The starting design was a 67-residue minibinder lying across the strands of a DUF3168 domain-containing protein from Thalassospira. All structures and outcomes here were computed, and none was confirmed by experiment.

Target sequence: MSSLDLQKAIVTLLDGVLSCPVYDDVPDDAQYPYVVVDADLVSNSRALDQYRETVMVYLSIWSDYAGRKEVKQIADTIRTATENTRPAMDSGVCENLRFERVTTSKDVDGTTYTGRVTLRAIIRP

Starting binder: MIDFEKMSDREIVLAYLRVFPGEFPELAPRALEDLDPAEKAEFGFIVKQARHYARRNPKTIARLAAQ

Predicted structure:
């Protein structure tokens, strides 16, 4: 399954570059900061015997640093590690991985900051 | 205390967005039937984040949810 294989590849890649944990299933007692990753197959196409799948990778960054600095630094590390790369997958080939967008926000109490990163991948399964 | 596990996905996302007013997925007010596959996947991820936040911050989310 391309989404699970890509998700594993992204977690492995980010564990190697981030100083904070990367989770797919966040422990109840996780300490800030951390990153959550979820990848989903959203479409496929076939042209001239070339089958391709589009997998979206959604990440959230969680932080209690006072300000947006930590979330922005983690988001930039994610962008630098993923943009224009082809992470190795156990099965299939990631032909294109693109950083698509990031947003940041803080909660109404000003104690928790989030970042959301969206990646788009083209996979040959 | 509100039972967040009984709230619909739309309800928990709307409460979550009141907690994080600077962050929007334009998707939250739309009917799920109107979303394309990428939008549905993003909404599902937002729901997971909202429910995760609610478990860790139940008093904050309860204050912002319509009680």
């Amino acid at each position: 399954m391309s989404s699970l294989d890509l998700q594993k590849a992204i977690v492995t890649l980010l564990d190697g570059v981030l100083s904070c944990p990367v989770y797919d299933d966040v422990p109840d007692d996780a300490q800030y900061p951390y990153v959550v990753v979820d990848a989903d197959l959203v479409s496929n196409s076939r042209a001239l015997d070339q089958y391709r799948e589009t997998v979206m990778v959604y990440l959230s960054i969680w932080s209690d640093y006072a300000g947006r600095k930590e979330v922005k630094q983690i988001a930039d590390t994610i962008r630098t590690a993923t943009e224009n790369t082809r992470p190795a997958m156990d099965s299939g080939v990631c032909e294109n991985l693109r950083f698509e967008r990031v947003t940041t926000s803080k909660d109404v109490d000003g104690t928790t900051y989030t970042g959301r990163v969206t990646l788009r991948a083209i996979i040959r399964p | 205390m509100i039972d967040f596990e009984k709230m619909s996905d739309r309800e928990i996302v709307l409460a979550y967005l009141r907690v994080f007013p600077g962050e929007f997925p334009e998707l939250a007010p739309r009917a799920l039937e109107d979303l394309d596959p990428a939008e549905k996947a993003e909404f599902g991820f937002i729901v997971k984040q909202a429910r995760h936040y609610a478990r860790r911050n139940p008093k904050t989310i309860a204050r912002l949810a319509a009680q």

The binder's second helix ran over the sheet, placing Phe45 against target Tyr58 and Ser60, and His52 and Tyr53 against target Trp62. The loop after its first helix met target Ser105 to Val108, while its third helix reached target Asp109. Each round mutated the binder and compared the result with the incumbent, the best design so far.

## Round 1

H52S replaced a histidine that lay against target Val26 and Trp62 and hydrogen-bonded to Tyr34, while L64K changed a leucine grazing target Val108. Predicted binding was greatly reduced. The variant could not be placed reliably, but serine is probably too short to do the histidine's work.

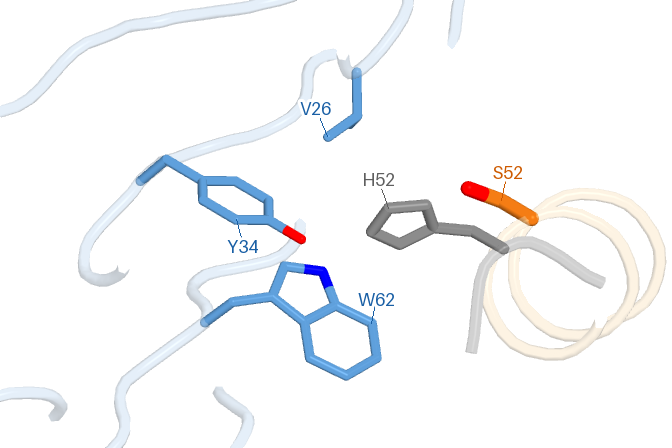
H52S near target Val26, Tyr34 and Trp62, with the old side chain gray, the new one orange and target residues blue. Only one of the repeated predictions is pictured each time, with dashes for its possible hydrogen bonds; the text counts only contacts that most of the models share.

## Round 2

F20S removed a ring nestled among target Ser105, Lys106, Asp107, Thr112 and Thr114. E42M removed a glutamate that touched target Tyr58 and paired with Arg101. The variant was predicted to bind far worse. Ser20 and Met42 only brushed the target, so lost packing and a lost salt bridge may both have mattered.

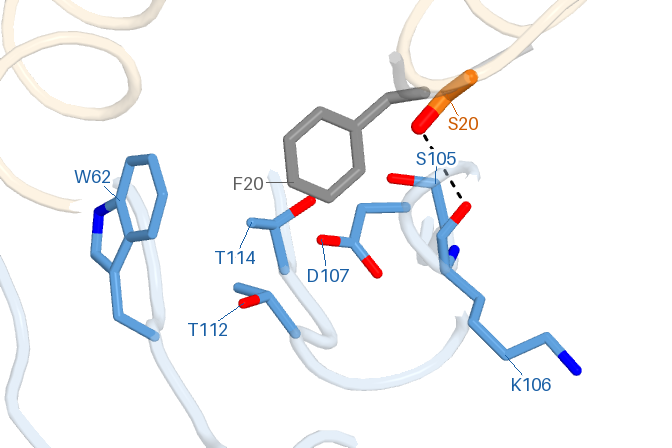
F20S beside target Trp62, Ser105 to Asp107, Thr112 and Thr114.

## Round 3

A41H enlarged an alanine resting on target Asp40, and Y53H replaced a tyrosine that touched target Trp62 and hydrogen-bonded to Asp107. The pair was predicted to be severely damaging. No dependable pose emerged, leaving crowding at 41 and lost reach at 53 as possible causes.

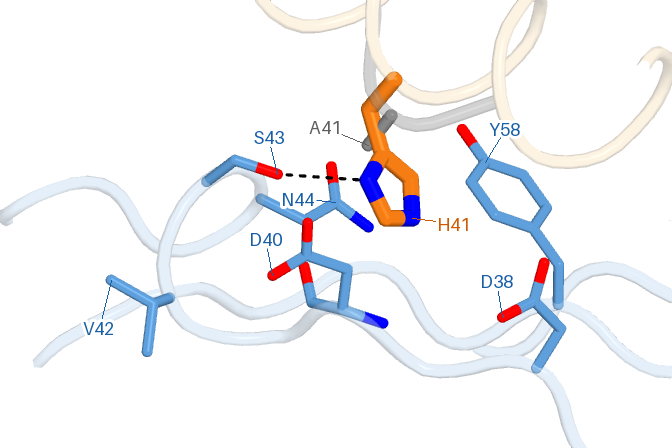
A41H among target Asp38, Asp40, Val42 and Tyr58.

## Round 4

G22K altered a loop glycine just touching target Ser105, and K48Y replaced a lysine paired with target Asp38. Predicted binding was reduced. Lys22 added no real contact, while Tyr48 leaned on target Val36, perhaps a poor exchange for a salt bridge.

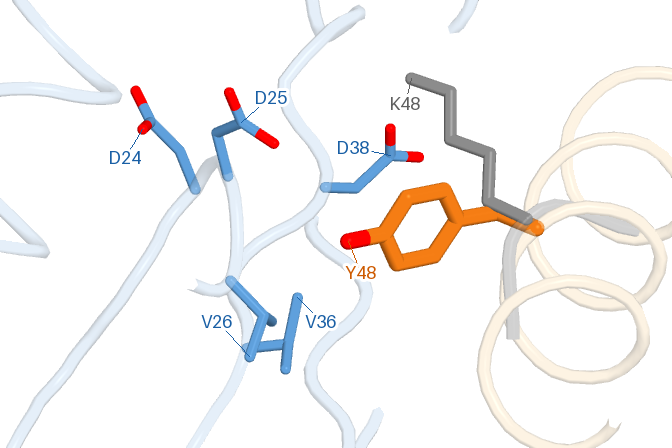
K48Y near target Val36 and Asp38.

## Round 5

F45Y added a hydroxyl to the ring seated on target Asp38, Tyr58, Leu59 and Ser60, and L64A trimmed the leucine near target Val108. This design was predicted to bind worse. Tyr45 hydrogen-bonded to the target's Leu59 backbone and touched Arg116 but left Asp38 and Ser60, suggesting that the hydroxyl displaced the ring. Ala64 made no lasting contact.

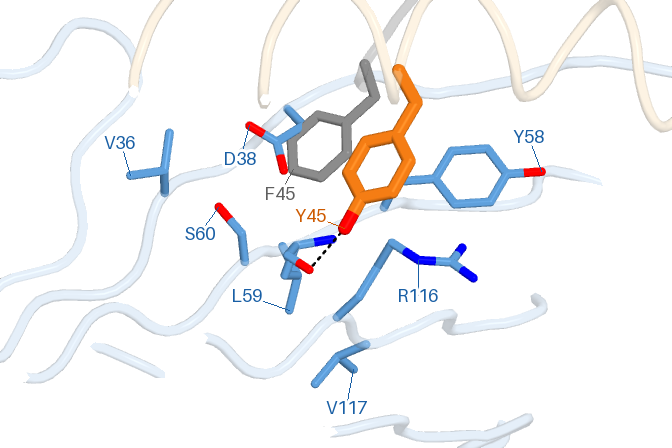
F45Y with target Asp38, Tyr58, Leu59, Ser60 and Arg116.

## Round 6

E23D shortened a glutamate that touched target Ser105, hydrogen-bonded to Thr114 and paired with Arg116. N57L changed an asparagine skimming target Tyr32. Predicted binding was sharply reduced, and the pose became uncertain. A shorter acid might hold its charge in the wrong place, although Leu57 could also have been responsible.

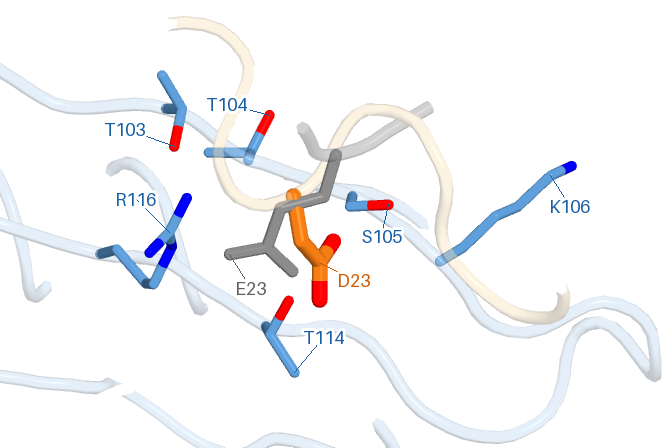
E23D laid onto the earlier design's pose, near target Ser105, Thr114 and Arg116.

## Round 7

G22A added a methyl group near target Ser105, while F45S removed the ring covering target Tyr58 and Ser60. Together they were predicted to be damaging. Ala22 stayed clear of the target. Ser45 kept target Tyr58 and hydrogen-bonded to Arg116, but probably covered too little of the sheet.

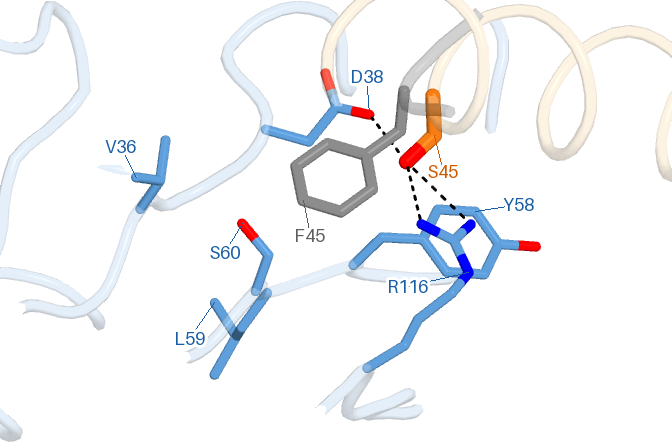
F45S over target Asp38, Tyr58, Ser60 and Arg116.

## Round 8

R56I replaced an arginine that lay on target Tyr32 and hydrogen-bonded to Tyr34 and the Ala30 backbone. L64N changed the leucine beside target Val108. Predicted binding was essentially unchanged, and the incumbent stayed. Both new residues touched the target only lightly, so the arginine's bonds appeared dispensable.

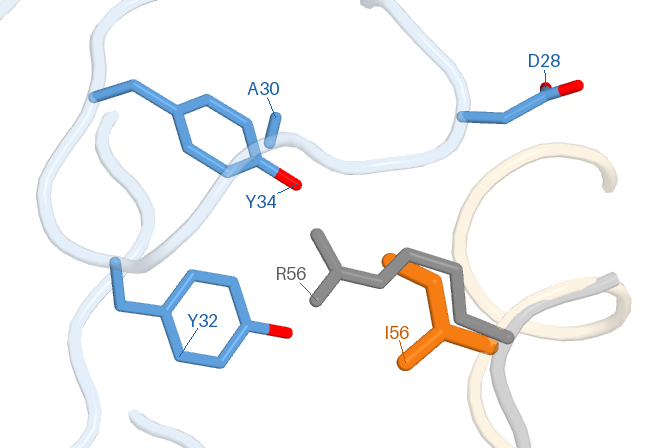
R56I near target Ala30, Tyr32 and Tyr34.

## Round 9

E23A removed the glutamate bonded to target Thr114 and Arg116, and A41S added a hydroxyl beside target Asp40. The variant was predicted to bind better and became the incumbent. Ser41 hydrogen-bonded to target Asp40 and Tyr58, and Ala23 to Arg116 through its backbone. Binder Phe20 reached target Trp62 and binder Pro21 bonded to target Ser105, although binder Tyr53 lost its bond to target Asp107. Serine's new bonds, a closer-fitting loop, or both could explain the gain.

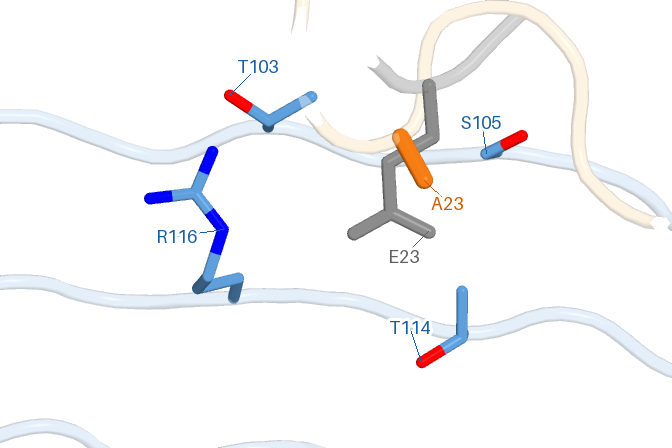
E23A beside target Thr103, Ser105, Thr114 and Arg116.

## Round 10

A38E changed an alanine that touched target Met56 and bonded through its backbone to Tyr58, while N57H changed the asparagine near target Tyr32. The mutations were predicted to be tolerated, with no clear gain, and were not kept. Glu38 paired with target Arg46 and Arg120, and His57 hydrogen-bonded to target Tyr32. Repulsion from target Glu100 and binder Ser41's lost bond to target Asp40 may have offset these additions.

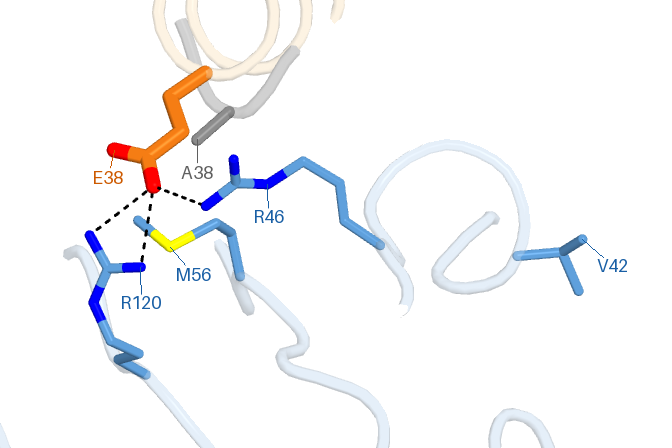
A38E among target Val42, Arg46, Met56 and Arg120.

## Round 11

G22E put an acid on the glycine near target Thr103 and Ser105, and Y53F removed the hydroxyl from the ring against target Trp62. Predicted binding was reduced. Phe53 held its place, and Glu22 paired with target Arg68 and bonded to the Lys106 backbone. However, binder Phe20 and Pro21 lost their recently gained contacts, suggesting a disturbed loop.

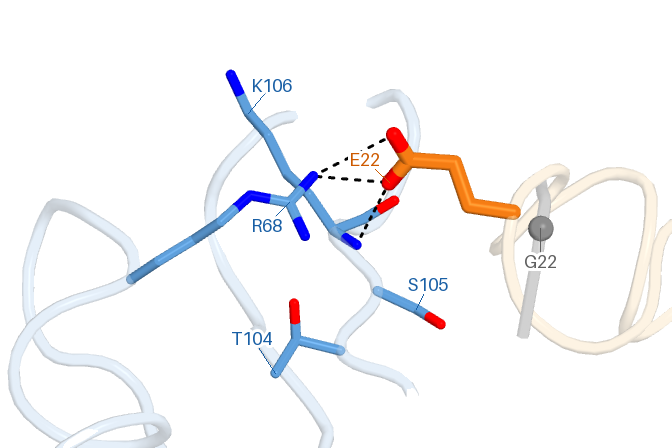
G22E near target Arg68, Ser105 and Lys106.

## Round 12

F24Y modified a ring resting on target Arg116, and E26D shortened a glutamate paired with target Arg101 and Arg116. The combination was predicted to be advantageous and was carried forward. Tyr24 kept the ring contact and Asp26 both salt bridges. Binder Phe20 and Ala23 gained backbone hydrogen bonds to target Ser105 and Thr103, so the loop may have settled better along the strand, despite some bonds lost elsewhere.

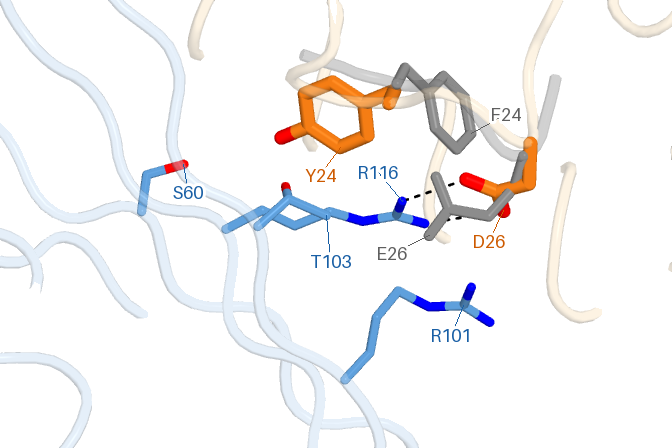
F24Y and E26D with target Arg101, Thr103 and Arg116.

## Round 13

Y16F took the hydroxyl from a tyrosine against target Trp62, and R56F replaced the arginine bonded to target Ala30 and Tyr34. The result was predicted to bind much worse. Phe16 kept its contact, Phe56 only grazed the target, and the loop's new backbone bonds vanished. Since isoleucine had been tolerated at 56, the new ring or the missing hydroxyl seemed likelier causes than losing arginine.

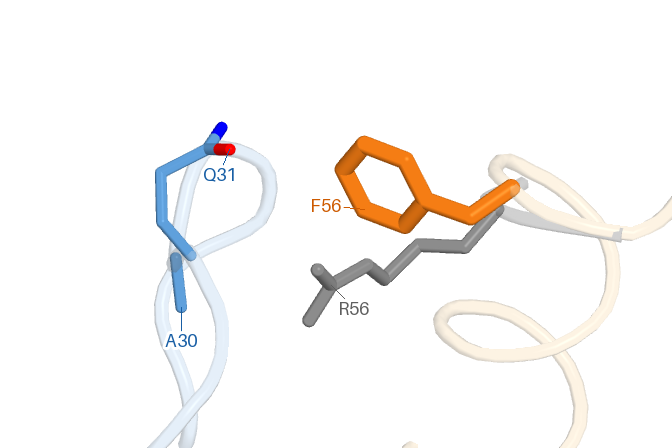
R56F near target Ala30 and Gln31, with the old binder laid onto the new pose.

## Round 14

V19A shrank a valine that touched target Asp107 and shared a backbone hydrogen bond with Val108. F45W enlarged the ring on target Val36, Asp38 and Tyr58 to Ser60. Predicted binding was reduced. Trp45 additionally reached target Val37, but Ala19 kept only the backbone bond, and the loop lost its bonds to target Ser105. Either mutation could have unseated it.

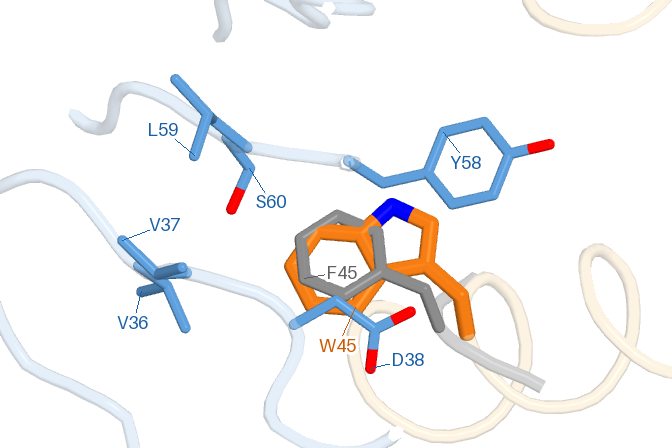
F45W over target Val36 to Asp38 and Tyr58 to Ser60.

## Round 15

Y24W enlarged the ring on target Arg116, and K48N replaced a lysine now only loosely touching target Asp24 and Asp38. These mutations were predicted to be highly damaging. Asn48 hydrogen-bonded to target Asp38, but Trp24 found no stable contact, and the pose shifted, taking binder Tyr16 and Phe20 off target Trp62. Tryptophan may have been too bulky.

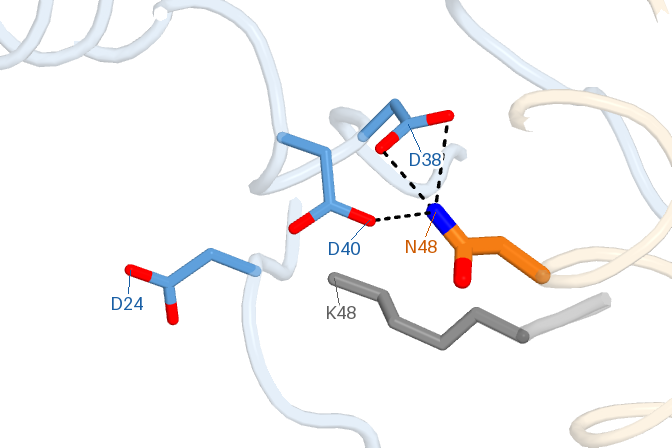
K48N near target Asp24, Asp38 and Asp40.

## Round 16

F20W enlarged the ring between target Trp62 and Ser105 to Asp107, while D26R reversed the charge paired with target Arg101 and Arg116. Predicted binding was heavily reduced. Trp20 stayed in the site, but the loop's bonds to target Thr103 and Ser105 were lost. Arg26 disengaged, plausibly repelled by the target's arginines.

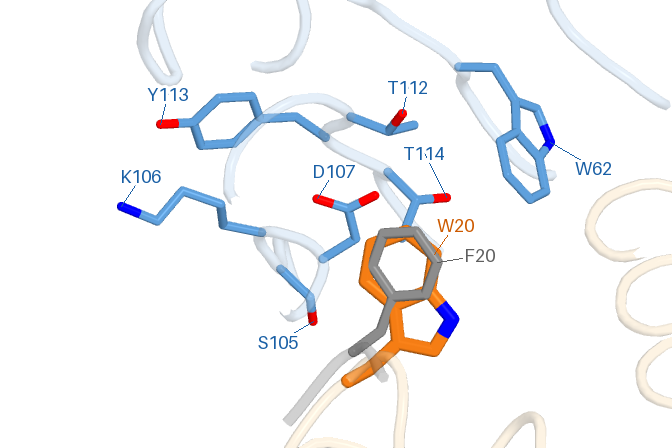
F20W among target Trp62, Ser105 to Asp107 and Thr112 to Thr114.

## Round 17

A38E returned, changing the alanine whose backbone bonded to target Tyr58, this time with K40R at a lysine lacking any regular target contact. The design was predicted to bind better and became the incumbent. Glu38 lay on target Val42 and paired with Arg120, while Arg40 remained unengaged. The salt bridge offered a likely explanation, though A38E had brought no gain in round 10's different setting.

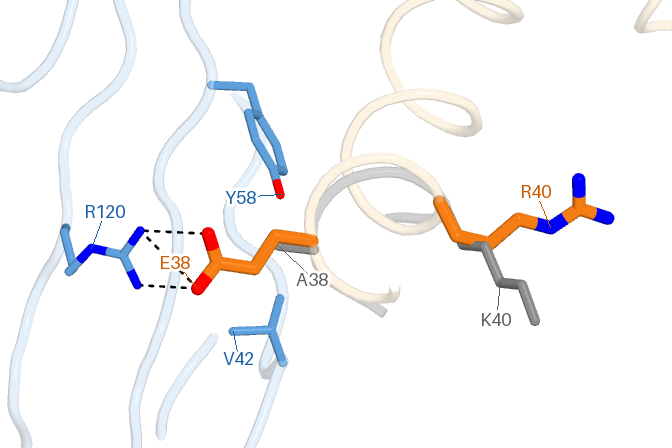
A38E and K40R, with target Val42, Tyr58 and Arg120.

## Round 18

G22E and Y53F were tried again. Gly22 now skirted target Thr103 to Ser105, and Tyr53 touched target Trp62 and once more hydrogen-bonded to Asp107. The variant was predicted to bind far worse. Glu22 again paired with target Arg68, but the loop's backbone bonds rearranged, and Phe53 could not bond to target Asp107. That extra loss may explain the steeper drop.

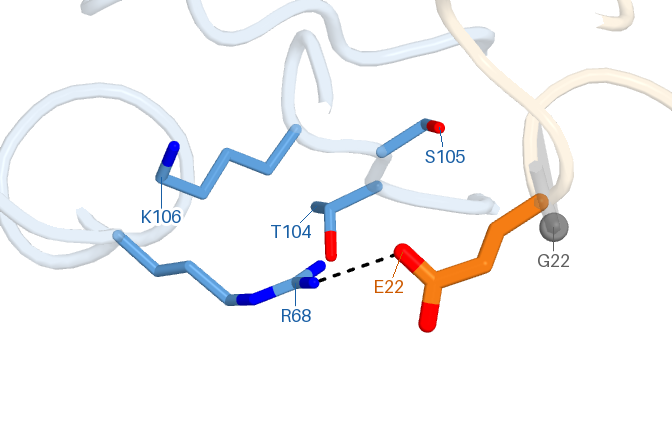
G22E beside target Arg68 and Thr104 to Lys106.

## Round 19

F4P and I46V changed residues with no persistent target contact. Predicted binding was about unchanged, and the incumbent stood. Neither replacement engaged the target, which probably explained the lack of effect.

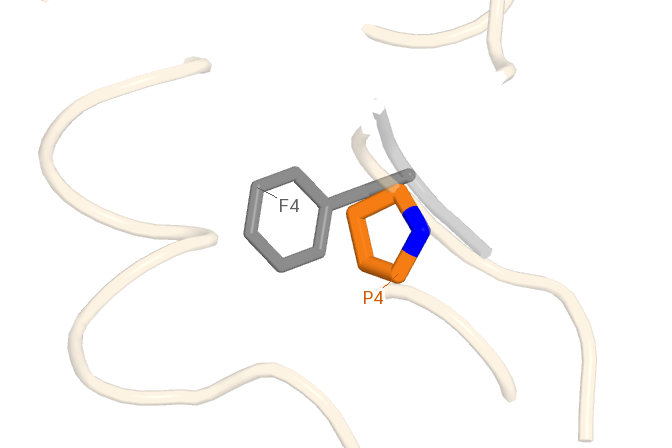
F4P, with no target residue close enough to be drawn.

## The final design

The best design came from round 17 and carried E23A, F24Y, E26D, A38E, K40R and A41S. It was predicted to bind far better than the start, with a confidently modelled interface.

Final binder: MIDFEKMSDREIVLAYLRVFPGAYPDLAPRALEDLDPEERSEFGFIVKQARHYARRNPKTIARLAAQ

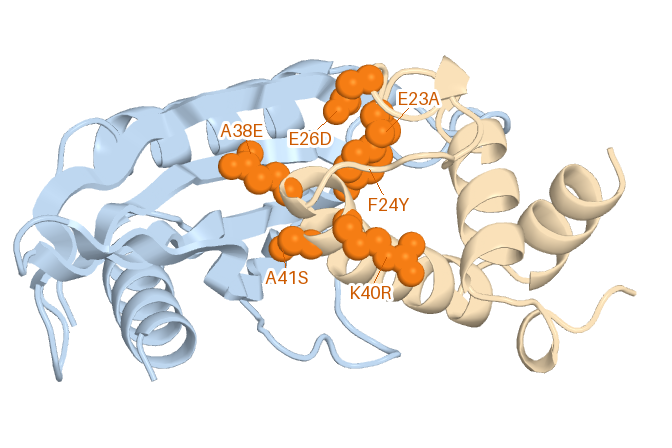
The final complex, with the target pale blue, the binder pale orange and side chains that differ from the start as orange spheres.

Because mutations came in pairs, individual roles remained inferences. The predictions favored a binder loop lying closely along target Thr103 to Val108, with valine at 19, phenylalanine at 20, glycine at 22 and alanine at 23. On the binder's second helix, they favored a small hydroxyl at 41 for target Asp40 and Tyr58, phenylalanine at 45 across the sheet, and lysine at 48 facing target Asp38. Binder Tyr16, His52 and Tyr53 surrounded target Trp62. The target's Arg116 suited binder Tyr24 and acids at 26 and 42, and its Arg120 suited glutamate at 38.

The predictions disfavored designs that resized the rings at binder positions 20 and 45, put tryptophan at 24, removed the hydroxyl at 16 or 53, or placed a positive charge at 26. Positions 4, 46, 56, 57 and 64 accepted some substitutions. Above all, new side-chain contacts were not favored when they came at the expense of the loop's backbone hydrogen bonds to the target.